Substitutions in an antibody Fv designed against SpoVG

The target was the septation protein SpoVG from Mycoplasmatota: MNVTGVKVYKIEGKDKLRATATITFDNAFMVHGLKVIEGEEGLFVVMPAVKKNGMFKDIAHPVTSEMRNEIVTAVLEEFQKL

The starting Fv, with heavy chain (HC) and light chain (LC) each numbered sequentially: VH: EVQLQQSGAELVKPGASVKISCKASGYTFTSYNMNWVKQSRGKSLEWIGYIDPDTGDTNYNQRFKGKATLTVDKSSSTAYIQLNSLTSEDSAVYYCARDLGEYIHVFAYWGQGTSVTVSS VL: DIVMTQTTSSLSASLGDRVTISCRASQDLYRGPNWYQQKPDGTVKLLLYYADRLRSGVPSRFSGSGSGTDYSLTISNLEPEDIATYYCQQYSDDSWTFGGGTKLEIK

Modelled complex:
């Protein structure tokens, strides 16, 4: 399963939230609601999540490190073009 | 500079309660969860729970429900853990730790630790 | 719960050495582990997170690697202040769990 498309939507005027992202796998499955967050330690790509007990809990996420790295890299590379 | 300053060591008897403080400075206290971690002598670290200082909402490790109560005082930027019905099993060093925000679940800043000794 | 295993409980090394500390998870970690240093006086610091992201202010002689279930922390050019116990840690759904720790001594 491979990332075959990435769309990143830059957000202005938010303190920490810099973008939202949508990824497509194998030209067949689309996941919305990824975010690019700028924290104290720099940029992070976070998975779609819901807030529960004061913390965001992922509702869609990779289960292997390889897939996570592919997603993060694709999103950050696309974000940097903006 | 972010600092977490904990209260001093406690020597207590079985059955008593103890309350440990963690005073935060160098950041907006209500913007980050405060976590508590236990380390028994010769053992690894155990997560106890966190509190959202803005809302007072808590989430506990199931193993510590009924043992630990987490609170905050917003006006003094201080988090507290109260440990009840102390036994020798509660003898440990207790740390407060702050994360990097609600999306980034790592303990980036730690207090110096508070030693609790429960002696019979 | 995901079990984090550090099979080496203690290591001895010489100043200037390159040291590798291992950590194994009972299942794949999608975020990778975090690494903490605990000095003999009890002081705890975050070194790396998400397997290989270096915390700001941490010396570059510290690095992380690994994927899936197998991860490591490497300290190159060992210095006296690196005497500590090193813990790996993971977070998944309502659970932070730590490895048993690896004590590093200079000999």
């Amino acid at each position: 399963m491979n990332v075959t498309g990435v769309k990143v939507y830059k957000i202005e005027g938010k303190d920490k939230l810099r973008a939202t992202a949508t990824i497509t796998f194998d030209n067949a499955f689309m996941v919305h609601g990824l975010k690019v967050i700028e924290g104290e330690e720099g940029l992070f790509v976070v998975m779609p999540a819901v807030k529960k007990n004061g913390m965001f809990k992922d509702i869609a996420h990779p289960v292997t490190s390889e897939m996570r790295n592919e997603i993060v890299t694709a999103v950050l590379e696309e974000f940097q073009k903006l | 500079e972010v600092q977490l300053q904990q209260s001093g060591a406690e020597l207590v008897k079985p059955g008593a309660s103890v309350k440990i403080s963690c005073k935060a400075s160098g950041y907006t206290f209500t913007s980050y969860n405060m976590n508590w971690v236990k380390q028994s002598r010769g053992k690894s670290l155990e997560w106890i729970g966190y509190i959202d200082p803005d809302t007072g909402d808590t989430n506990y490790n199931q193993r510590f429900k009924g043992k630990a109560t987490l609170t905050v005082d917003k006006s003094s930027s201080t988090a507290y853990i109260q440990l009840n019905s102390l036994t020798s099993e509660d003898s440990a060093v207790y740390y407060c730790a702050r994360d990097l925000g609600e999306y980034i679940h790592v303990f980036a800043y730690w207090g110096q630790g508070t030693s609790v000794t429960v002696s019979s | 719960d995901i079990v984090m295993t550090q099979t080496t409980s203690s290591l001895s090394a010489s100043l200037g050495d390159r040291v590798t500390i291992s950590c194994r998870a009972s299942q794949d970690l999608y975020r990778g582990p975090n690494w903490y240093q605990q000095k003999p006086d009890g002081t705890v610091k975050l070194l790396l997170y998400y397997a290989d992201r270096l915390r700001s202010g941490v010396p570059s002689r510290f690095s992380g690697s690994g994927s899936g279930t197998d991860y490591s922390l490497t300290i190159s050019n060992l210095e006296p202040e690196d005497i500590a116990t090193y813990y790996c840690q993971q977070y998944s759904d309502d659970s932070w769990t730590f490895g048993g720790g690896t004590k590093l001594e200079i000999k």

All structures and binding changes here are computational predictions, not measurements.

1. With HC L100N, the modelled complex seemed far more loosely bound than the starting design. The leucine, in CDR-H3, had rested against target E41, and with asparagine there the Fv could not be placed reliably. The two side chains are similar in size, so the loss of nonpolar surface was the likelier problem. The starting design remained the current lead.

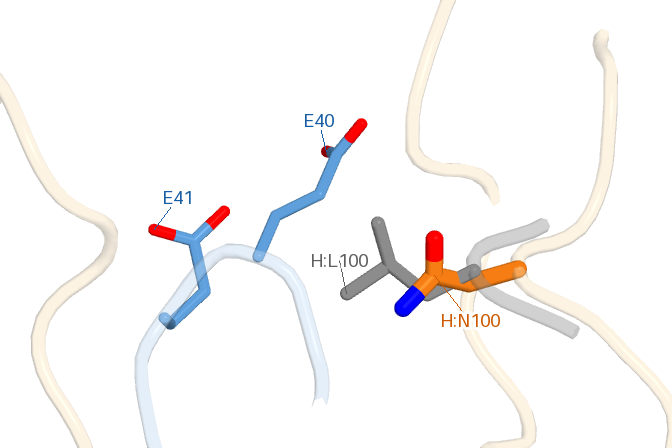
HC L100N near target E40 and E41, with the old side chain in gray, the new one in orange and target residues in blue. These views use one predicted model apiece and draw its polar contacts as dashes; the description keeps to bonds found in a majority of the models.

2. For HC I104Y, the predicted effect on binding was neutral, and the substitution was not kept. This CDR-H3 isoleucine had packed against target F44, whereas tyrosine only grazed target G39, G42 and M55. HC L100 also lost its contact with target E41. The contacts did not explain why these losses cost so little.

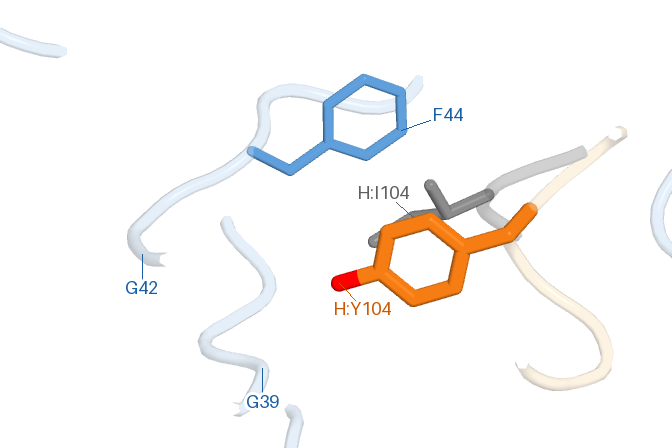
HC I104Y with target G39, G42 and F44.

3. The Fv with HC Y32F and LC L29I/R31Y was expected to bind about as avidly as the current lead, which stayed in place. In CDR-H1, phenylalanine turned a glancing contact with target E40 into packing. In CDR-L1, tyrosine replaced the arginine's salt bridge to target D58 with a hydrogen bond and lay against target D58 and R68. The hydrogen bonds to target S65 from the LC 29 backbone and LC Y71 disappeared, as did LC Y49's contact with target E41. Gains and losses may simply have cancelled.

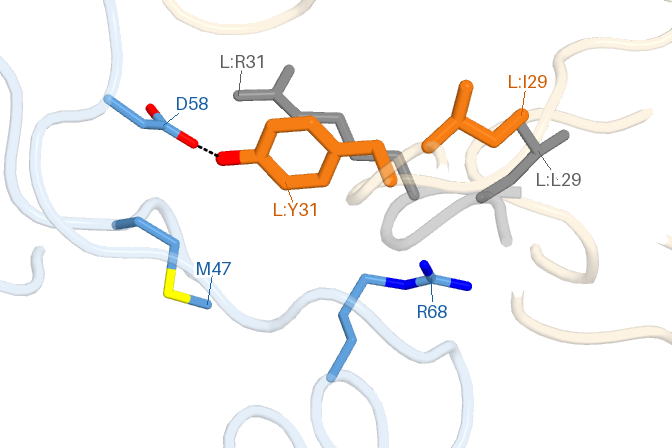
LC L29I/R31Y with target M47, D58 and R68.

4. The prediction for HC I104V with LC R55V/D94P placed it below the current lead. No dependable structure emerged, but the original residues showed what was at stake: HC I104 had covered target F44, while LC R55 in CDR-L2 and LC D94 in CDR-L3 had formed salt bridges with target E41 and K57, respectively. Neither valine nor proline can supply such a charge, though the three effects could not be separated.

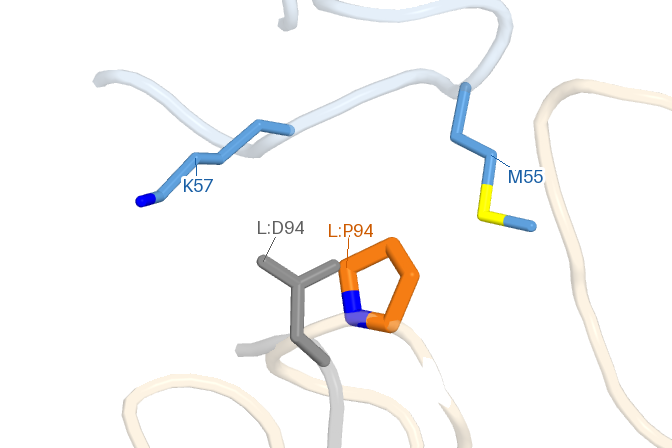
LC D94P with target M55 and K57.

5. Modelled with the target, the variant carrying HC R98K/I104N and LC Y49R was seemingly a much weaker binder. HC R98, at the base of CDR-H3, had paired with target E40, and both HC I104 and LC Y49 had leaned on target F44. Surrounding that aromatic ring with an amide and a charge was plausibly costly, but the new binding geometry was too uncertain to check.

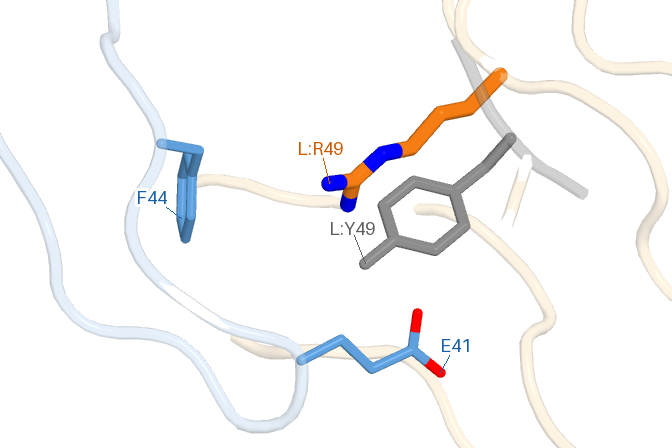
LC Y49R with target E41 and F44.

6. Judged against the current lead, the LC Y49M variant's predicted hold on the target was far firmer, and the substitution was carried forward. At this framework position just before CDR-L2, methionine met the same target residues as tyrosine had, E41 and F44. Elsewhere, LC D94 added packing against target K57 and LC Y71 lost its hydrogen bond to target S65. Those changes hardly accounted for so large a gain. Perhaps a flexible, nonpolar side chain fitted beside target F44 better than a rigid ring.

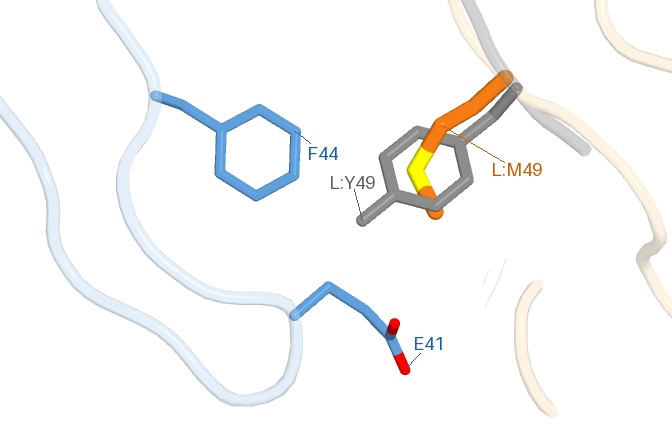
LC Y49M with target E41 and F44.

7. With HC Y32R/Y109E and LC R31K, the computed complex seemed more loosely bound. HC Y32 had been hydrogen bonded to target K16 in the current lead, and arginine instead put a positive charge beside that lysine, probably a repulsive one. HC 109, in CDR-H3, lost its faint contact with target E40, while LC K31 preserved the salt bridge to target D58. HC E102 also lost its bonds to target K51 and F56, and HC Y103 its hydrogen bond to target K35, so no single cause could be assigned.

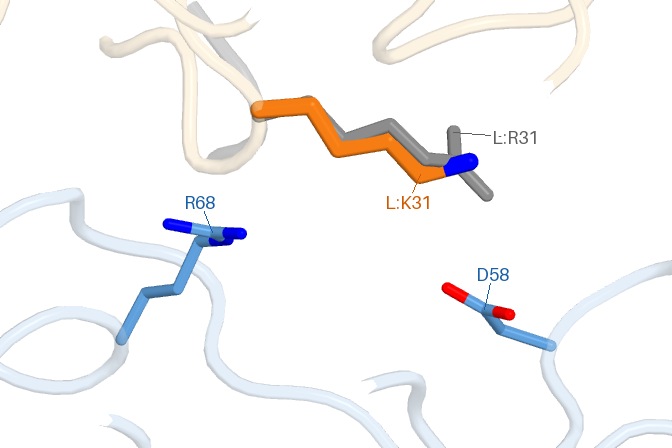
LC R31K with target D58 and R68.

8. For LC D93G, the computed verdict on binding was unfavorable. Neither residue at this CDR-L3 position made a lasting contact with the target, and the losses appeared in the other chain: HC Y50 left target N53, and hydrogen bonds from HC E102 to target F56 and from HC Y103 to target K35 disappeared. Glycine may have loosened a loop that supported its neighbours, an effect the contacts alone could not establish.

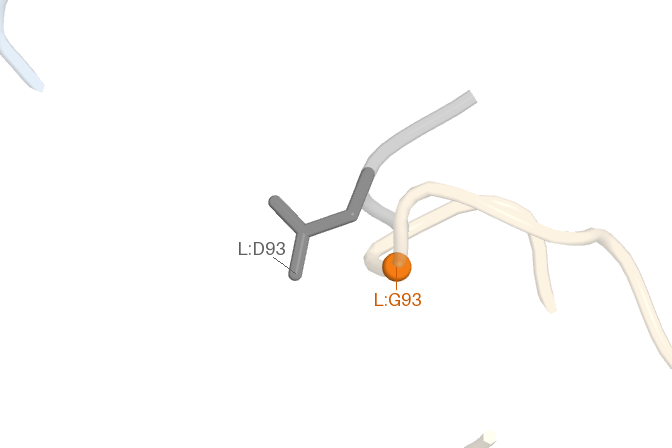
LC D93G, with the old binder laid onto the new pose and no target residue near enough to draw.

9. The Fv with HC Y103D was expected to bind less avidly than the current lead. This CDR-H3 tyrosine had spread across target K35, I37, V46 and F56 and hydrogen bonded to the lysine. Aspartate retained only target F56 and sat close to the like charge of target D58. Next door, HC E102 picked up target K16 and I37 but lost its bonds to target K51 and F56. A short, charged side chain appeared poorly suited to this largely hydrophobic patch.

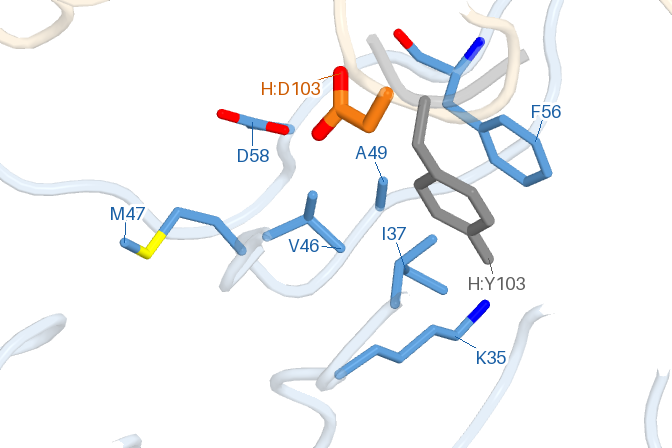
HC Y103D with target K35, I37, V46, F56 and D58.

10. The prediction for HC G101E placed it above the current lead, and it was kept alongside LC Y49M. The CDR-H3 glycine had made no persistent contact, whereas glutamate formed a salt bridge with target K16 and a hydrogen bond to the backbone of target E40. These apparently outweighed its closeness to that residue's negative charge. The surroundings shifted too: HC D52 took over the salt bridge to target K51 from HC E102, and HC L100 gained contact with target F44.

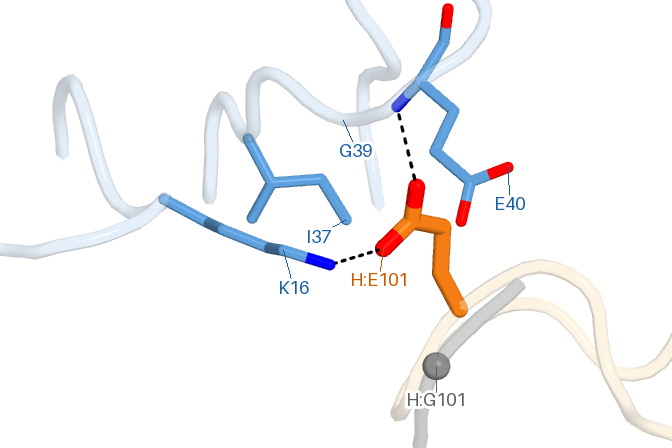
HC G101E with target K16, I37, G39 and E40.

11. In the modelled complex, the LC S56N variant was seemingly no different as a binder, so serine was retained. Both residues used their backbone to hydrogen bond from CDR-L2 to target E41. Asparagine exchanged serine's additional bond to that glutamate for packing against it and a hydrogen bond to the target E40 backbone, which looked like an even trade.

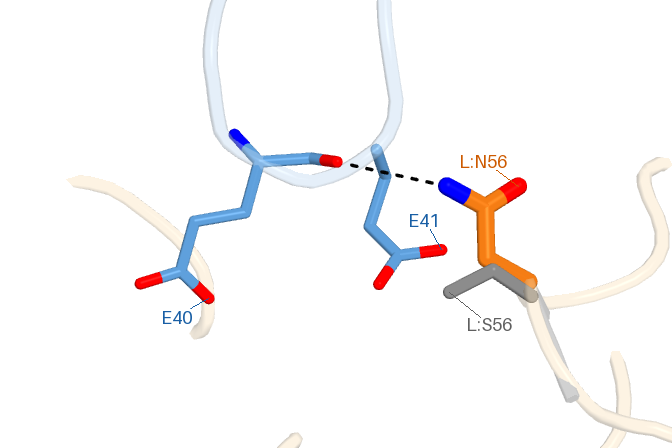
LC S56N with target E40 and E41.

12. Compared with the current lead, the HC N33G/D52N/Y103L variant had a firmer predicted hold, and all three substitutions were carried forward. Leucine kept the hydrophobic contacts with target I37, V46 and F56 while giving up K35, so an aromatic ring seemed unnecessary. Glycine in CDR-H1 lost a hydrogen bond to the target G54 backbone, but HC N52 in CDR-H2 made one, in place of the aspartate's salt bridge to target K51. HC Y50 moved its hydrogen bond from the backbone of target N53 to that of G54, and HC N59 took up the vacated partner. CDR-H2 may have settled better against this target loop, although no substitution could be credited alone.

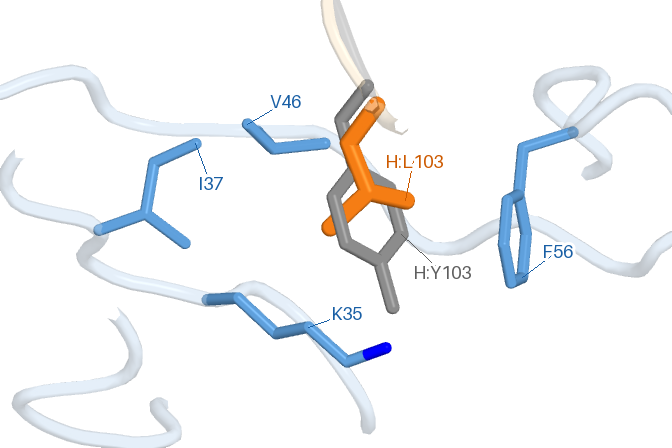
HC Y103L with target K35, I37, V46 and F56.

13. With HC E101M and LC Y50K/S56R, the predicted complex seemed less tightly bound. Methionine touched target K16, I37, G39 and F44 but gave up the glutamate's salt bridge and hydrogen bond. In CDR-L2, lysine kept the tyrosine's contact with target F44 and lost R68, while arginine swapped a hydrogen bond to target E41 for one to the E40 backbone. Losing the charge pair with target K16 was a reasonable suspect given step 10, but the LC substitutions may have contributed.

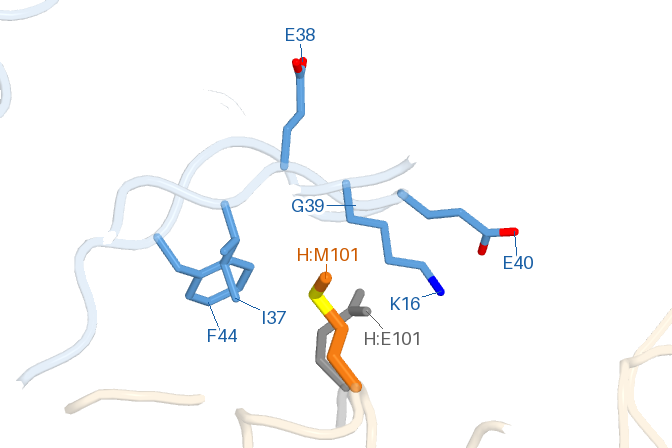
HC E101M with target K16, I37, G39, E40 and F44.

14. For HC Y109D, the predicted change in binding was unfavorable. In the current lead this tyrosine, at the end of CDR-H3, hydrogen bonded to target E40. Aspartate made no stable contact, as one might expect of a shorter side chain that carries the same charge as glutamate and lacks the donor hydroxyl. HC E101 also came away from target I37, and a new contact between LC Y91 and target M55 evidently did not compensate.

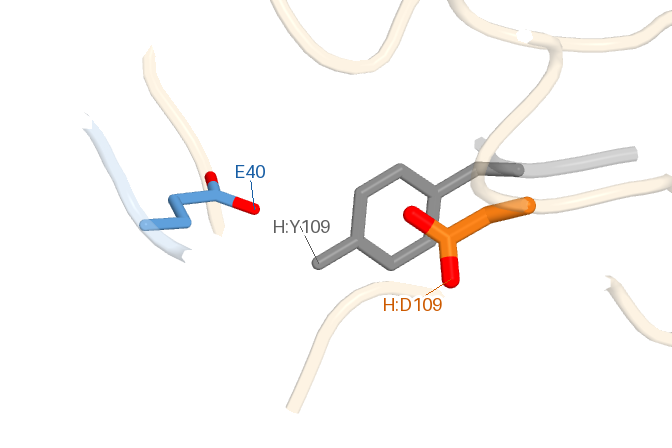
HC Y109D with target E40.

15. The Fv with HC I104F was predicted to bind less avidly than the current lead. Phenylalanine kept the isoleucine's contacts with target I37 and F44 and even reached V46, while HC N59 lost a hydrogen bond to target K57. The local contacts did not explain the decline. Nor was bulk alone a satisfying answer, since tyrosine had been tolerated here in step 2, albeit in an earlier design.

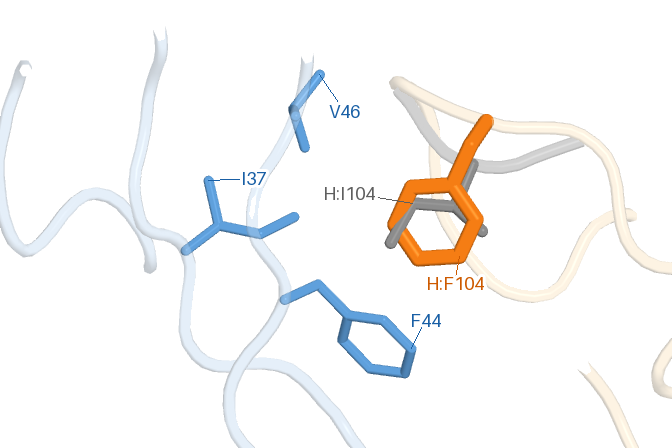
HC I104F with target I37, F44 and V46.

16. Modelling placed HC Y32R with LC Y50N/R53G below the current lead. Arginine again replaced a hydrogen bond to target K16 with a like charge, though this time it also paired with target E40. In CDR-L2, asparagine only brushed target R68, where tyrosine had packed against both it and F44. Glycine erased LC R53's contact with target F44 and its hydrogen bonds to the target backbone at E41 and L43. Uncovering target F44 probably hurt, but its share of the loss was not isolated.

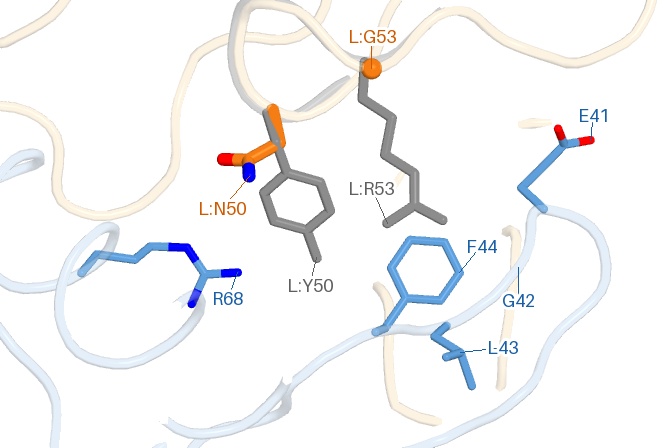
LC Y50N/R53G with target E41, L43, F44 and R68.

17. Modelled in complex, the variant with HC Y50V/L103Q and LC Y30K was seemingly a far weaker binder. Valine in CDR-H2 lost the hydrogen bond to target G54 and scarcely reached M55, and HC N52 also let go of target G54. Glutamine kept target F56 but lost I37 and V46. In CDR-L1, tyrosine had hydrogen bonded to target D58 and lain along H61 through T64, whereas lysine retained only H61. Thinning three separate patches at once probably explained the size of the drop.

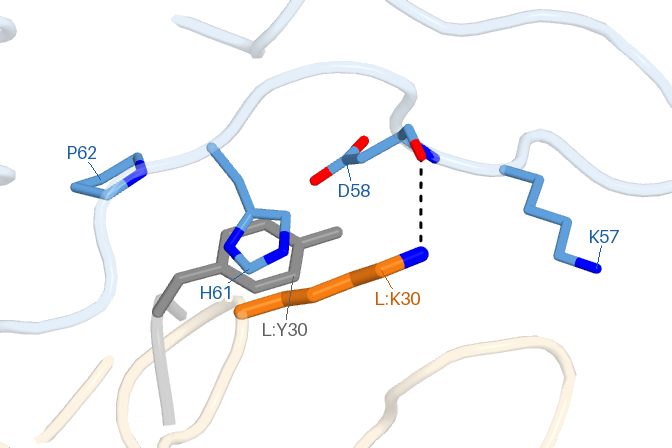
LC Y30K with target K57, D58, H61 and P62, the old binder laid onto the new pose.

18. Judged against the current lead, the HC E102D variant's computed hold was neither firmer nor looser, and glutamate stayed. The shorter CDR-H3 side chain still rested on target F56 but no longer formed a salt bridge with target K51. That bridge seemed to add little, consistent with HC E102 having lost it during the gain in step 10.

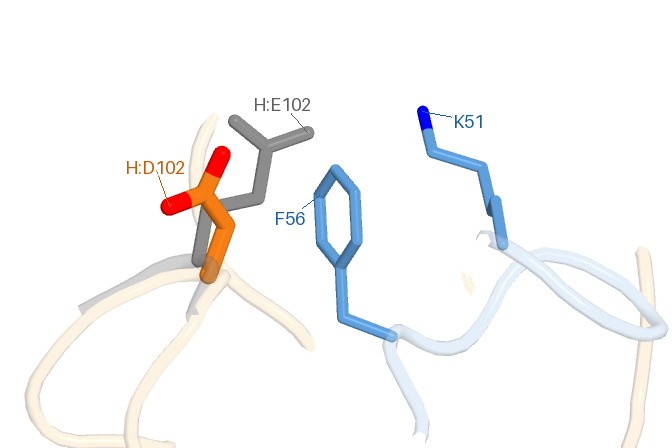
HC E102D with target K51 and F56.

The best design was the one from step 12, carrying HC N33G/D52N/G101E/Y103L and LC Y49M. It was predicted to bind far better than the start, and its interface was modelled with confidence.

Its sequence was: VH: EVQLQQSGAELVKPGASVKISCKASGYTFTSYGMNWVKQSRGKSLEWIGYINPDTGDTNYNQRFKGKATLTVDKSSSTAYIQLNSLTSEDSAVYYCARDLEELIHVFAYWGQGTSVTVSS VL: DIVMTQTTSSLSASLGDRVTISCRASQDLYRGPNWYQQKPDGTVKLLLMYADRLRSGVPSRFSGSGSGTDYSLTISNLEPEDIATYYCQQYSDDSWTFGGGTKLEIK

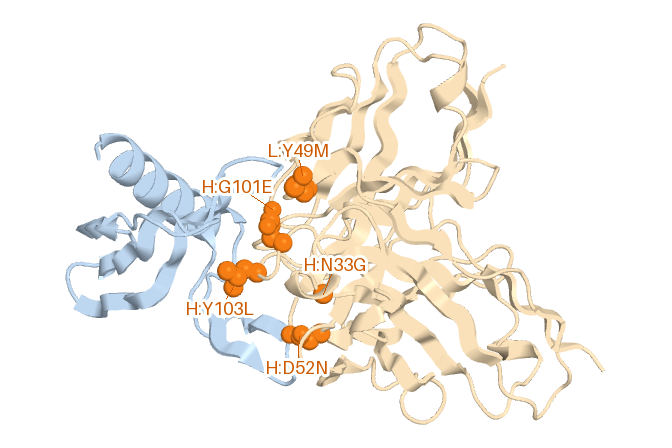
The whole final complex, with the target in pale blue, the binder in pale orange and side chains that differ from the start as orange spheres.

Against SpoVG, the predictions favored nonpolar cover for target I37, F44, V46 and F56. Leucines at HC 100 and 103, isoleucine at HC 104 and methionine at LC 49 supplied it, with LC Y50 and R53 also flanking target F44. The methionine gave the clearest single gain, while larger rings at HC 104 brought no benefit.

Around that core, they favored matched polar partners, notably glutamate at HC 101 for target K16 and tyrosine at HC 109 for target E40. The best model also held target K16 with HC Y32, the target N53 and G54 backbone with neutral CDR-H2 side chains, and target H61 through T64 with LC Y30. It kept salt bridges from LC R31, R55 and D94 to target D58, E41 and K57, respectively. None of these additional positions was tested alone.

The predictions argued against asparagine at HC 100, aspartate at HC 103 or 109, phenylalanine at HC 104 and glycine at LC 93, even though that position made no steady contact. Arginine at HC 32, beside target K16, was also suspect, but appeared only in combinations. Conservative substitutions at LC 56 and HC 102 made little predicted difference.